A nanobody against the iron-sulfur cluster assembly enzyme ISCU

A phenylalanine is the lone aromatic residue of this site on ISCU, the scaffold protein on which iron-sulfur clusters are built. It lies on a stretch of largely nonpolar strands, with lysines nearby and a helical proline at one edge. None of the nanobodies described here was made or assayed, so every structure and binding effect is a prediction.

Target sequence: MAAAGAGRLRRAASALLLRSPRLPARELSAPARLYHKKVVDHYENPRNVGSLDKTSKNVGTGLVGAPACGDVMKLQIQVDEKGKIVDARFKTFGCGSAIASSSLATEWVKGKTVEEALTIKNTDIAKELCLPPVKLHCSMLAEDAIKAALADYKLKQEAKKDEPEKQ

Starting nanobody: QVQLVESGGALVQPGGSLRLSCAASGFTIINGYLRWYRQAPGKEREWVAGMNSLTDYRSYEDSVKGRFTISRDDARNTVYLQMNSLKPEDTAVYYCNVFDESLYWGQGTQVTVSS

Computed backbone of the complex, before any changes:
């Protein structure tokens, strides 16, 4: 596995001394055309930014990172007693495609059951956002974040079943 | 004050070992995604190792796999990189990176592997 990959975006961060700023080229017409308008919308108007209480037994937390490009995502879901995802939040540091993929992922999981959310695939995310081939790893990271959050939630439900029964 | 401070960088002969430390203050690492990067002169910064503190999953760049180990000490709020069987190509400034609610970088520590 070679490090650094497409790291220009993350590396703008040459974060030795710097805040890790976004790619400056965003203001150019060509950069805007390189991102589909749906990516731009999610980047500029991200849905569900924030955090949930990770210690709650009804909250699942997915924390994932992409070794090659430096993207990191946290995606959290809150599940009600019927197994439905009633809230989802994310924090992502990465390129516009990574932010858009996490934003979309939170939007798509809300209202679904845990089982339904497991069926969301990176290819569905990539198709919806019209991601170019070099950005497909962003949709994969988002799928991984969803699966990690659901796995964390399921482990917490197993612990709740082990608590003493009250009869 | 939130900060990450690396230490342990040194001059070492090929085949030697070093342990790098990255002490966090102002936040706890137990919920973070922990990473080590390195940058050799004239080259781009590259990822070396990562650790998901929530799952204990660890991953490594191929050229260091089997030689380097990322770990943590929750009581000291510190991330480590144990580097064994060091080679001249491991010469670089090593940076600690932690993602929690925000993304934090250290200032770097120099490792030089040379006869």
């Amino acid at each position: 596995m070679a490090a650094a990959g497409a790291g220009r975006l993350r590396r703008a961060a040459s974060a030795l001394l710097l805040r890790s700023p976004r790619l400056p080229a965003r203001e150019l017409s060509a950069p805007a055309r390189l991102y589909h308008k749906k990516v731009v919308d999610h980047y500029e108007n991200p849905r569900n930014v924030g955090s949930l209480d990770k210690t709650s037994k009804n909250v699942g937390t997915g924390l994932v990172g992409a070794p090659a490009c430096g993207d990191v995502m946290k995606l959290q879901i809150q599940v009600d007693e019927k197994g439905k995802i009633v809230d989802a939040r994310f924090k992502t540091f990465g390129c516009g495609s990574a932010i858009a993929s996490s934003s979309l992922a939170t939007e798509w999981v809300k209202g679904k059951t845990v089982e339904e959310a497991l069926t969301i695939k990176n290819t569905d995310i990539a198709k919806e956002l019209c991601l170019p081939p070099v950005k497909l790893h962003c949709s994969m990271l988002a799928e991984d974040a969803i699966k990690a959050a659901l796995a964390d939630y399921k482990l917490k439900q197993e612990a709740k079943k082990d608590e003493p029964e009250k009869q | 004050q939130v900060q990450l401070v690396e230490s342990g960088g040194a001059l070492v002969q090929p085949g030697g070992s070093l342990r790098l430390s990255c002490a966090a203050s102002g936040f706890t690492i137990i919920n973070g995604y922990l990473r080590w990067y390195r940058q050799a002169p004239g080259k781009e910064r590259e990822w070396v190792a990562g650790m998901n503190s929530l799952t204990d999953y660890r991953s490594y760049e191929d050229s260091v796999k089997g030689r380097f180990t990322i770990s943590r000490d929750d009581a000291r709020n510190t991330v480590y990189l144990q580097m064994n069987s060091l080679k001249p190509e491991d010469t670089a400034v090593y940076y600690c990176n932690v993602f929690d609610e925000s993304l934090y970088w250290g200032q770097g520590t120099q490792v030089t592997v040379s006869s």

Residues are numbered sequentially along each chain, not by an antibody scheme. At the start, the binder's F99, in CDR3, lay against target residues L63, V72, M73, K74 and F93, while its E101 formed salt bridges with target K74 and K91. CDR1 and CDR2 converged on target L63, and the framework residue W47 covered target P67. All swaps were made in the binder.

Trial 1. With I30D in CDR1, the nanobody was predicted to bind more weakly than the starting design. I30 had no steady contact with the target, and the variant could not be placed with confidence, so contacts do not explain the loss. The starting design remained the running best.

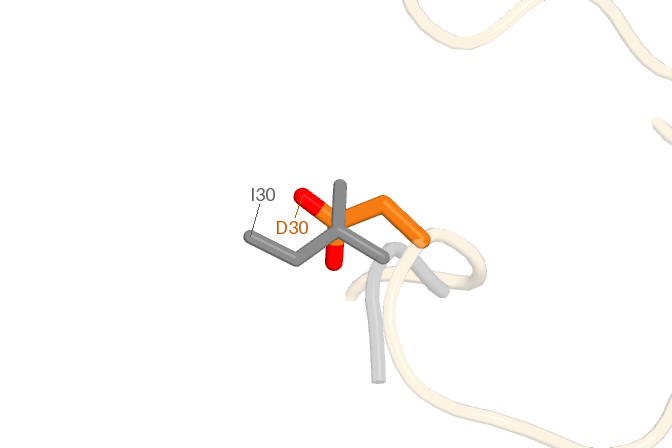
The I30D swap, with no target residue near enough to draw; in the close-ups, old side chains are gray, new ones orange and target residues blue. Each close-up shows one of several predicted models, with close polar atoms joined by dashes; the description keeps to bonds found in a majority of the models.

Trial 2. F99I in CDR3 was predicted to be severely damaging. The phenyl ring had spanned the target's L63, V72, M73, K74 and F93, whereas isoleucine gave no reliable pose. Both side chains are hydrophobic, but a shorter, branched one probably could not cover the same surface as a flat ring.

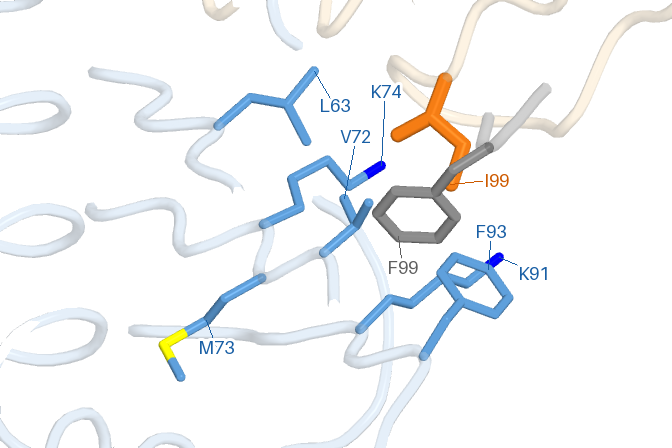
F99I beside target residues L63, V72, M73, K74, K91 and F93.

Trial 3. The swap F99Y also underperformed badly in silico, leaving the binding geometry uncertain. Tyrosine keeps the ring and adds only a hydroxyl, which may have lacked room or a hydrogen-bonding partner in this mostly nonpolar patch. Together with the isoleucine result, this suggested a need for both the shape and the nonpolar character of phenylalanine, which was retained.

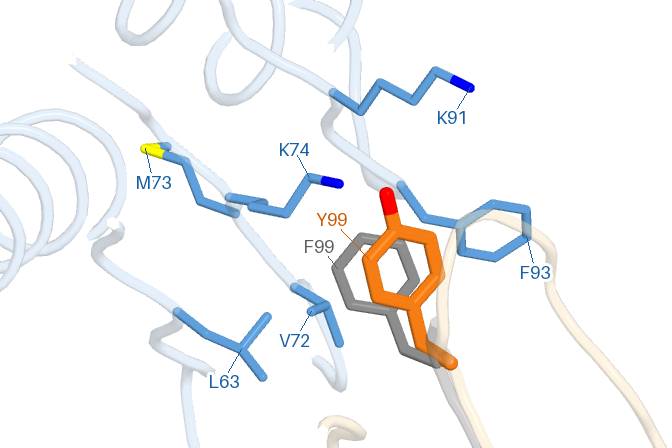
F99Y among the target's L63, V72, M73, K74, K91 and F93.

Trial 4. E101L, S102G and L103Q, all in CDR3, were together predicted to weaken binding greatly. E101 had hydrogen-bonded to target S51 and paired with K74 and K91, S102 had grazed target F93, and L103 had rested against that ring. No dependable pose remained. Removing the charge beside the lysines and placing a polar group beside the ring were both plausible costs, but they could not be separated.

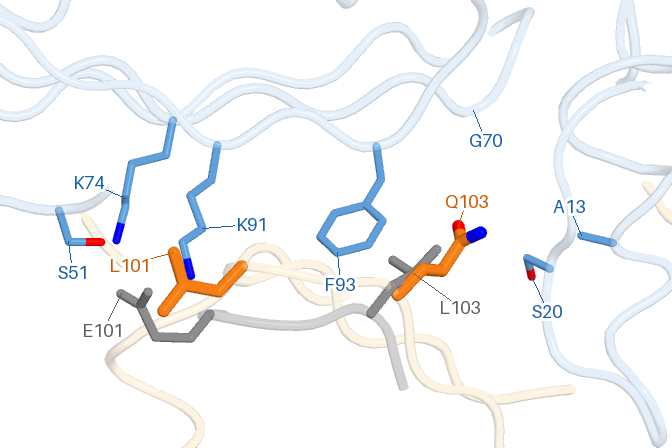
E101L and L103Q laid onto the earlier pose, with target residues including S51, K74, K91 and F93.

Trial 5. Combining N31F and G32S in CDR1 with L103Y in CDR3 gave a nanobody predicted to bind far more weakly. N31 had lain against target K54, G32 had brushed L63, and L103 had met F93. All three replacements were larger and may have crowded these contacts, although without a trustworthy pose no single swap could be blamed.

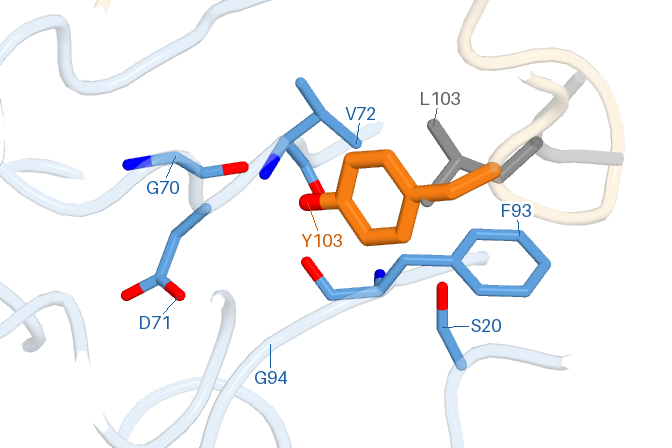
L103Y superimposed on the earlier pose, near target residues including G70, V72 and F93.

Trial 6. L54I in CDR2, with E101A and S102G in CDR3, fell far below the running best in silico and yielded no clear binding mode. Isoleucine changed the branching of a side chain that had touched target L63, while alanine could not reproduce the polar bonds to S51, K74 and K91. As in trial 4, the acid at 101 was lost alongside a glycine swap that could have loosened the loop, so the cause remained ambiguous.

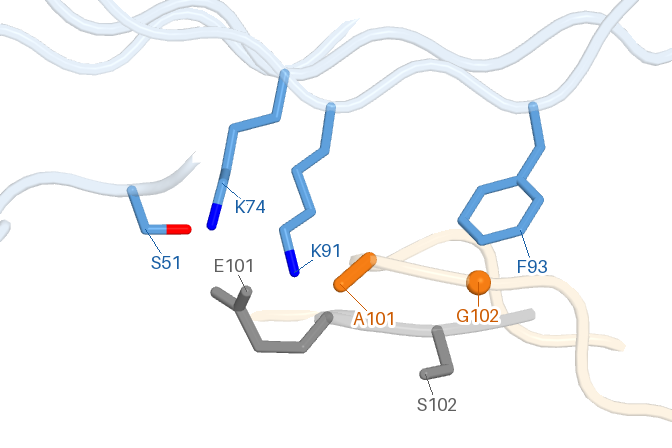
E101A and S102G laid onto the earlier pose, with target S51, K74, K91 and F93.

Trial 7. E101D alone was predicted to be advantageous and became the running best. Aspartate kept the hydrogen bond to target S51 and the salt bridge to K74 but gave up the bridge to K91. The pose shifted, and the binder's D100 gained its own salt bridge to K74. The shorter side chain apparently let the loop settle with two carboxylates around one lysine.

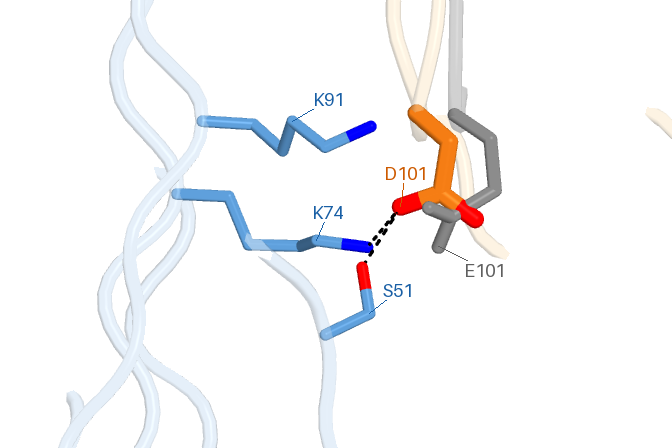
E101D with target residues S51, K74 and K91.

Trial 8. Heavy damage was predicted for Y33W and R35E in CDR1 combined with D100L in CDR3. Y33 had covered target L63 and G65, R35 had hydrogen-bonded to the backbone of G70, and D100 had paired with K74. The variant had no credible pose. A bulkier ring, a reversed charge or the missing salt bridge could each have contributed, and none of the swaps was kept.

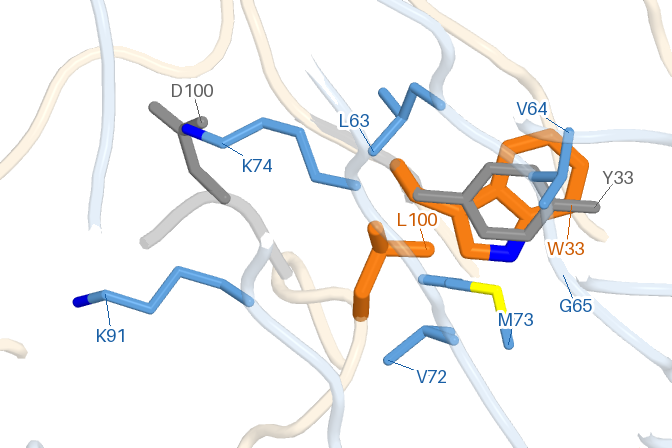
Y33W and D100L overlaid on the earlier pose, with target residues including L63, G65, V72 and K74.

Trial 9. With N31D and R35V in CDR1 and T55I in CDR2, the nanobody was predicted to bind more tightly. D31 stayed against target K54 and added a salt bridge to it. V35 exchanged the arginine's hydrogen bond to G70 for nonpolar contact with target P67, while position 55 made no steady contact before or after. Elsewhere, the binder's Y37 gained a hydrogen bond to the P67 backbone, W47 reached A68, and N52 settled against L63. The smaller valine may have let the framework approach more closely, but the gain belonged to the three swaps as a set, and all entered the running best.

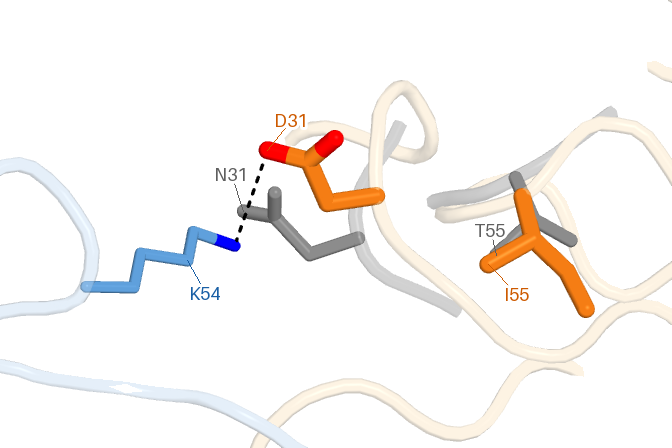
N31D and T55I, shown with target K54.

Trial 10. D31A was predicted to weaken binding sharply. Aspartate had offered target K54 both close contact and an opposite charge, and with alanine the pose was no longer well defined. Because uncharged asparagine had served here earlier, the loss may have reflected the removal of a polar side chain as well as of the salt bridge.

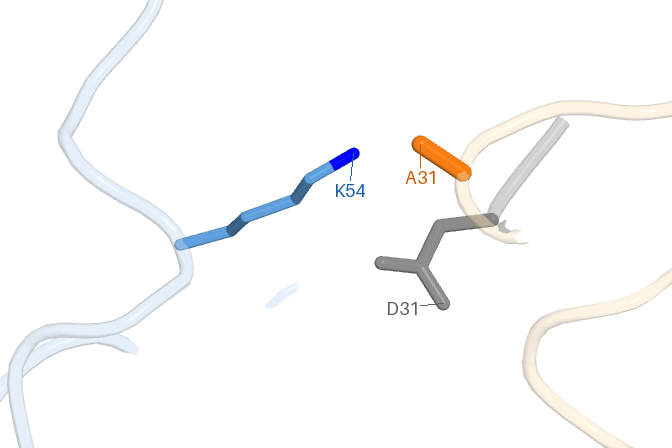
D31A laid onto the earlier pose beside target K54.

Trial 11. The pair D31Y and L54T underperformed the running best by a wide margin in silico, with no convincing placement on the target. Tyrosine removed the charge facing target K54, and threonine offered less nonpolar surface than the leucine that had lain across T61 and L63. Given trial 10, the swap at 31 might have sufficed, so the effect of threonine stayed unknown.

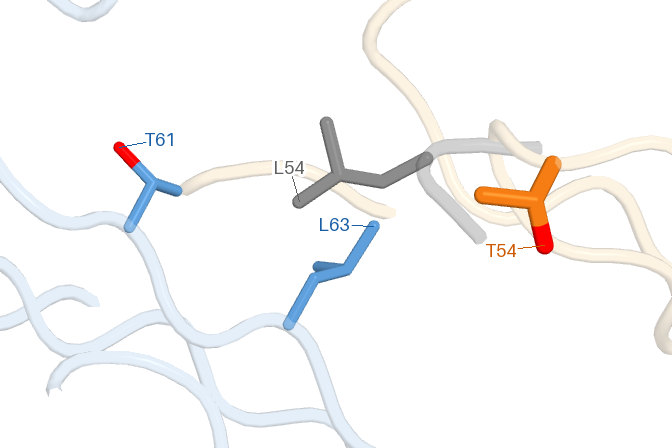
L54T superimposed on the earlier pose, with target T61 and L63.

Trial 12. G32A, V35R and L103M were jointly predicted to be very damaging. G32 had made only glancing contact with target L63, V35 had met P67, and L103 had leaned on F93. Restoring the long, charged arginine may have disturbed the fit around the proline, but the variant's pose was too uncertain to confirm this or to judge the other swaps.

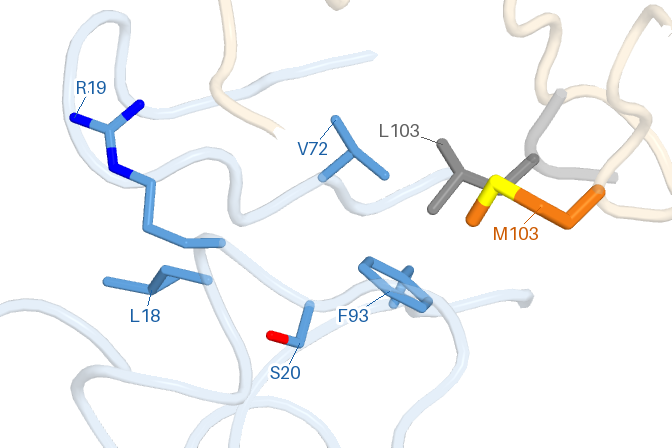
L103M near target residues including V72 and F93.

Trial 13. For D56G in CDR2, much weaker binding was predicted, and no reliable pose emerged. D56 had no lasting contact with the target, so no lost interface bond explained the result. Glycine may have made the loop carrying the binder's N52 and L54 too flexible.

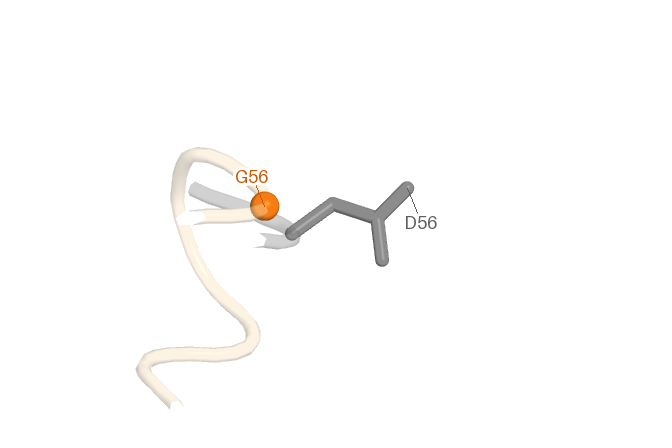
The D56G swap, with no target residue close enough to be drawn.

Trial 14. T28S with G32A, both in CDR1, outperformed the running best in silico and was carried forward. Neither threonine nor serine at 28 held a steady target contact, and alanine at 32 only skimmed target L63, as glycine had. The pose shifted, perhaps through a change in loop shape, but these contacts did not account for the gain. The result did suggest that G32A alone had not caused the loss in trial 12.

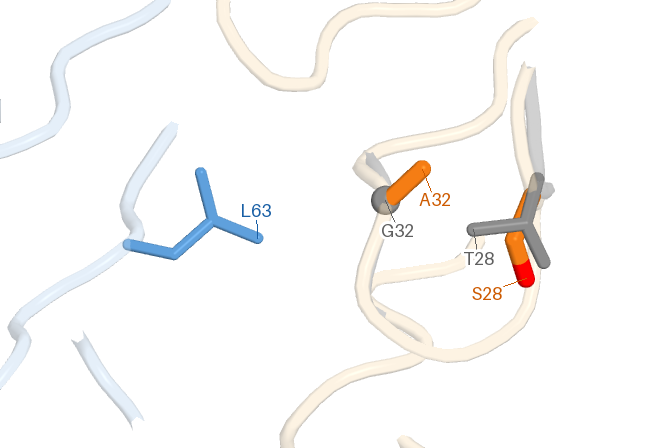
G32A and T28S near target L63, with the old binder laid onto the new pose.

Trial 15. A large predicted loss of binding followed L34P in CDR1 together with D100K and L103M in CDR3. L34 had no steady target contact, D100 now only grazed target K54 and K74, and L103 lay against F93. The variant lacked a dependable pose. Proline may have distorted the backbone, and the new lysine may have been repelled by those of the target. L103M again appeared in a weaker design, but was never tried alone.

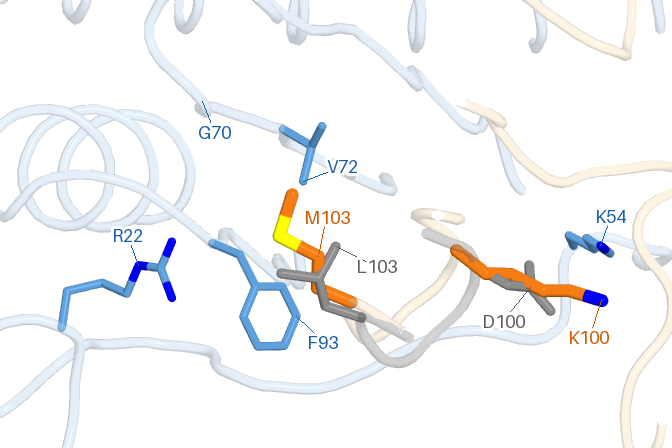
L103M and D100K laid onto the earlier pose, with target residues including K54, V72 and F93.

Trial 16. D31I was predicted to bind far more weakly than the running best. The aspartate had touched and paired with target K54, whereas isoleucine left the pose unresolved. Since a larger nonpolar residue fared badly just as alanine had, the position seemed to call for polarity, preferably a negative charge, more than bulk.

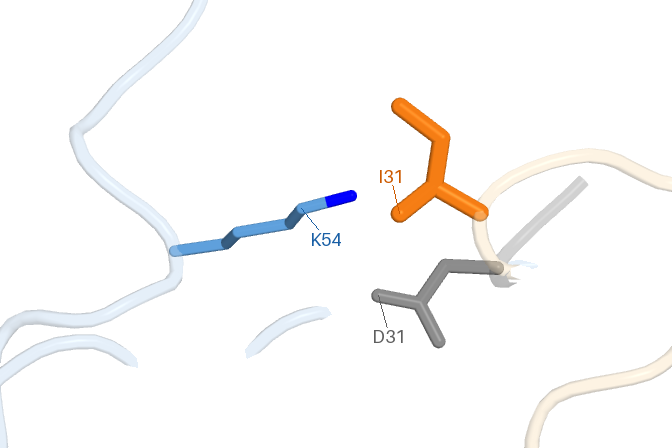
D31I overlaid on the earlier pose next to target K54.

The best design overall was that of trial 14, carrying T28S, N31D, G32A, R35V, T55I and E101D. It was predicted to bind far more tightly than the starting nanobody, although its modelled interface was only moderately certain.

Final nanobody: QVQLVESGGALVQPGGSLRLSCAASGFSIIDAYLVWYRQAPGKEREWVAGMNSLIDYRSYEDSVKGRFTISRDDARNTVYLQMNSLKPEDTAVYYCNVFDDSLYWGQGTQVTVSS

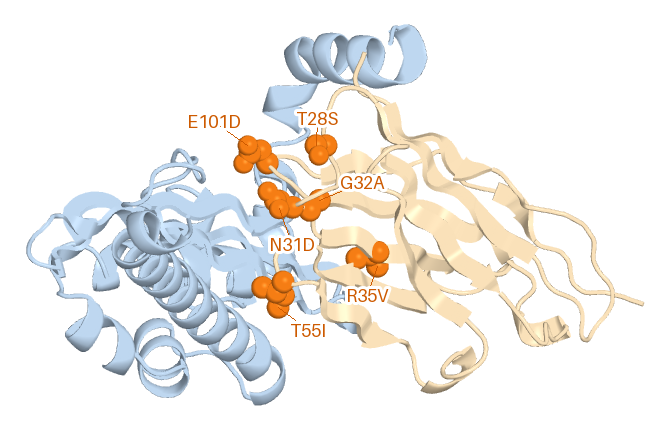
The final complex, with the target pale blue, the binder pale orange and the side chains that differ from the start as orange spheres.

Against this target, the predictions favor a nonpolar center with short acidic side chains at its edges. The center is the binder's F99, over target L63, V72, M73, K74, K91 and F93. The acids are D31, paired with target K54, and D101, which bonds to S51 and K74 and makes a backbone hydrogen bond with K91.

Support comes from the binder's Y33 along target L63 to G65 and V72, N52 bonded to the L63 backbone, L54 on T61 and L63, and L103 on F93. Around target P67, the favored arrangement is a small nonpolar V35 with the framework's Y37 and W47. These preferences are less certain, because none was tested by a single swap.

The predictions argue against isoleucine or tyrosine at 99, nonpolar residues at 31 and, more tentatively, removing the acids at 100 and 101. They also disfavor aspartate at 30 and glycine at 56, positions that mattered despite making no steady contact with the target.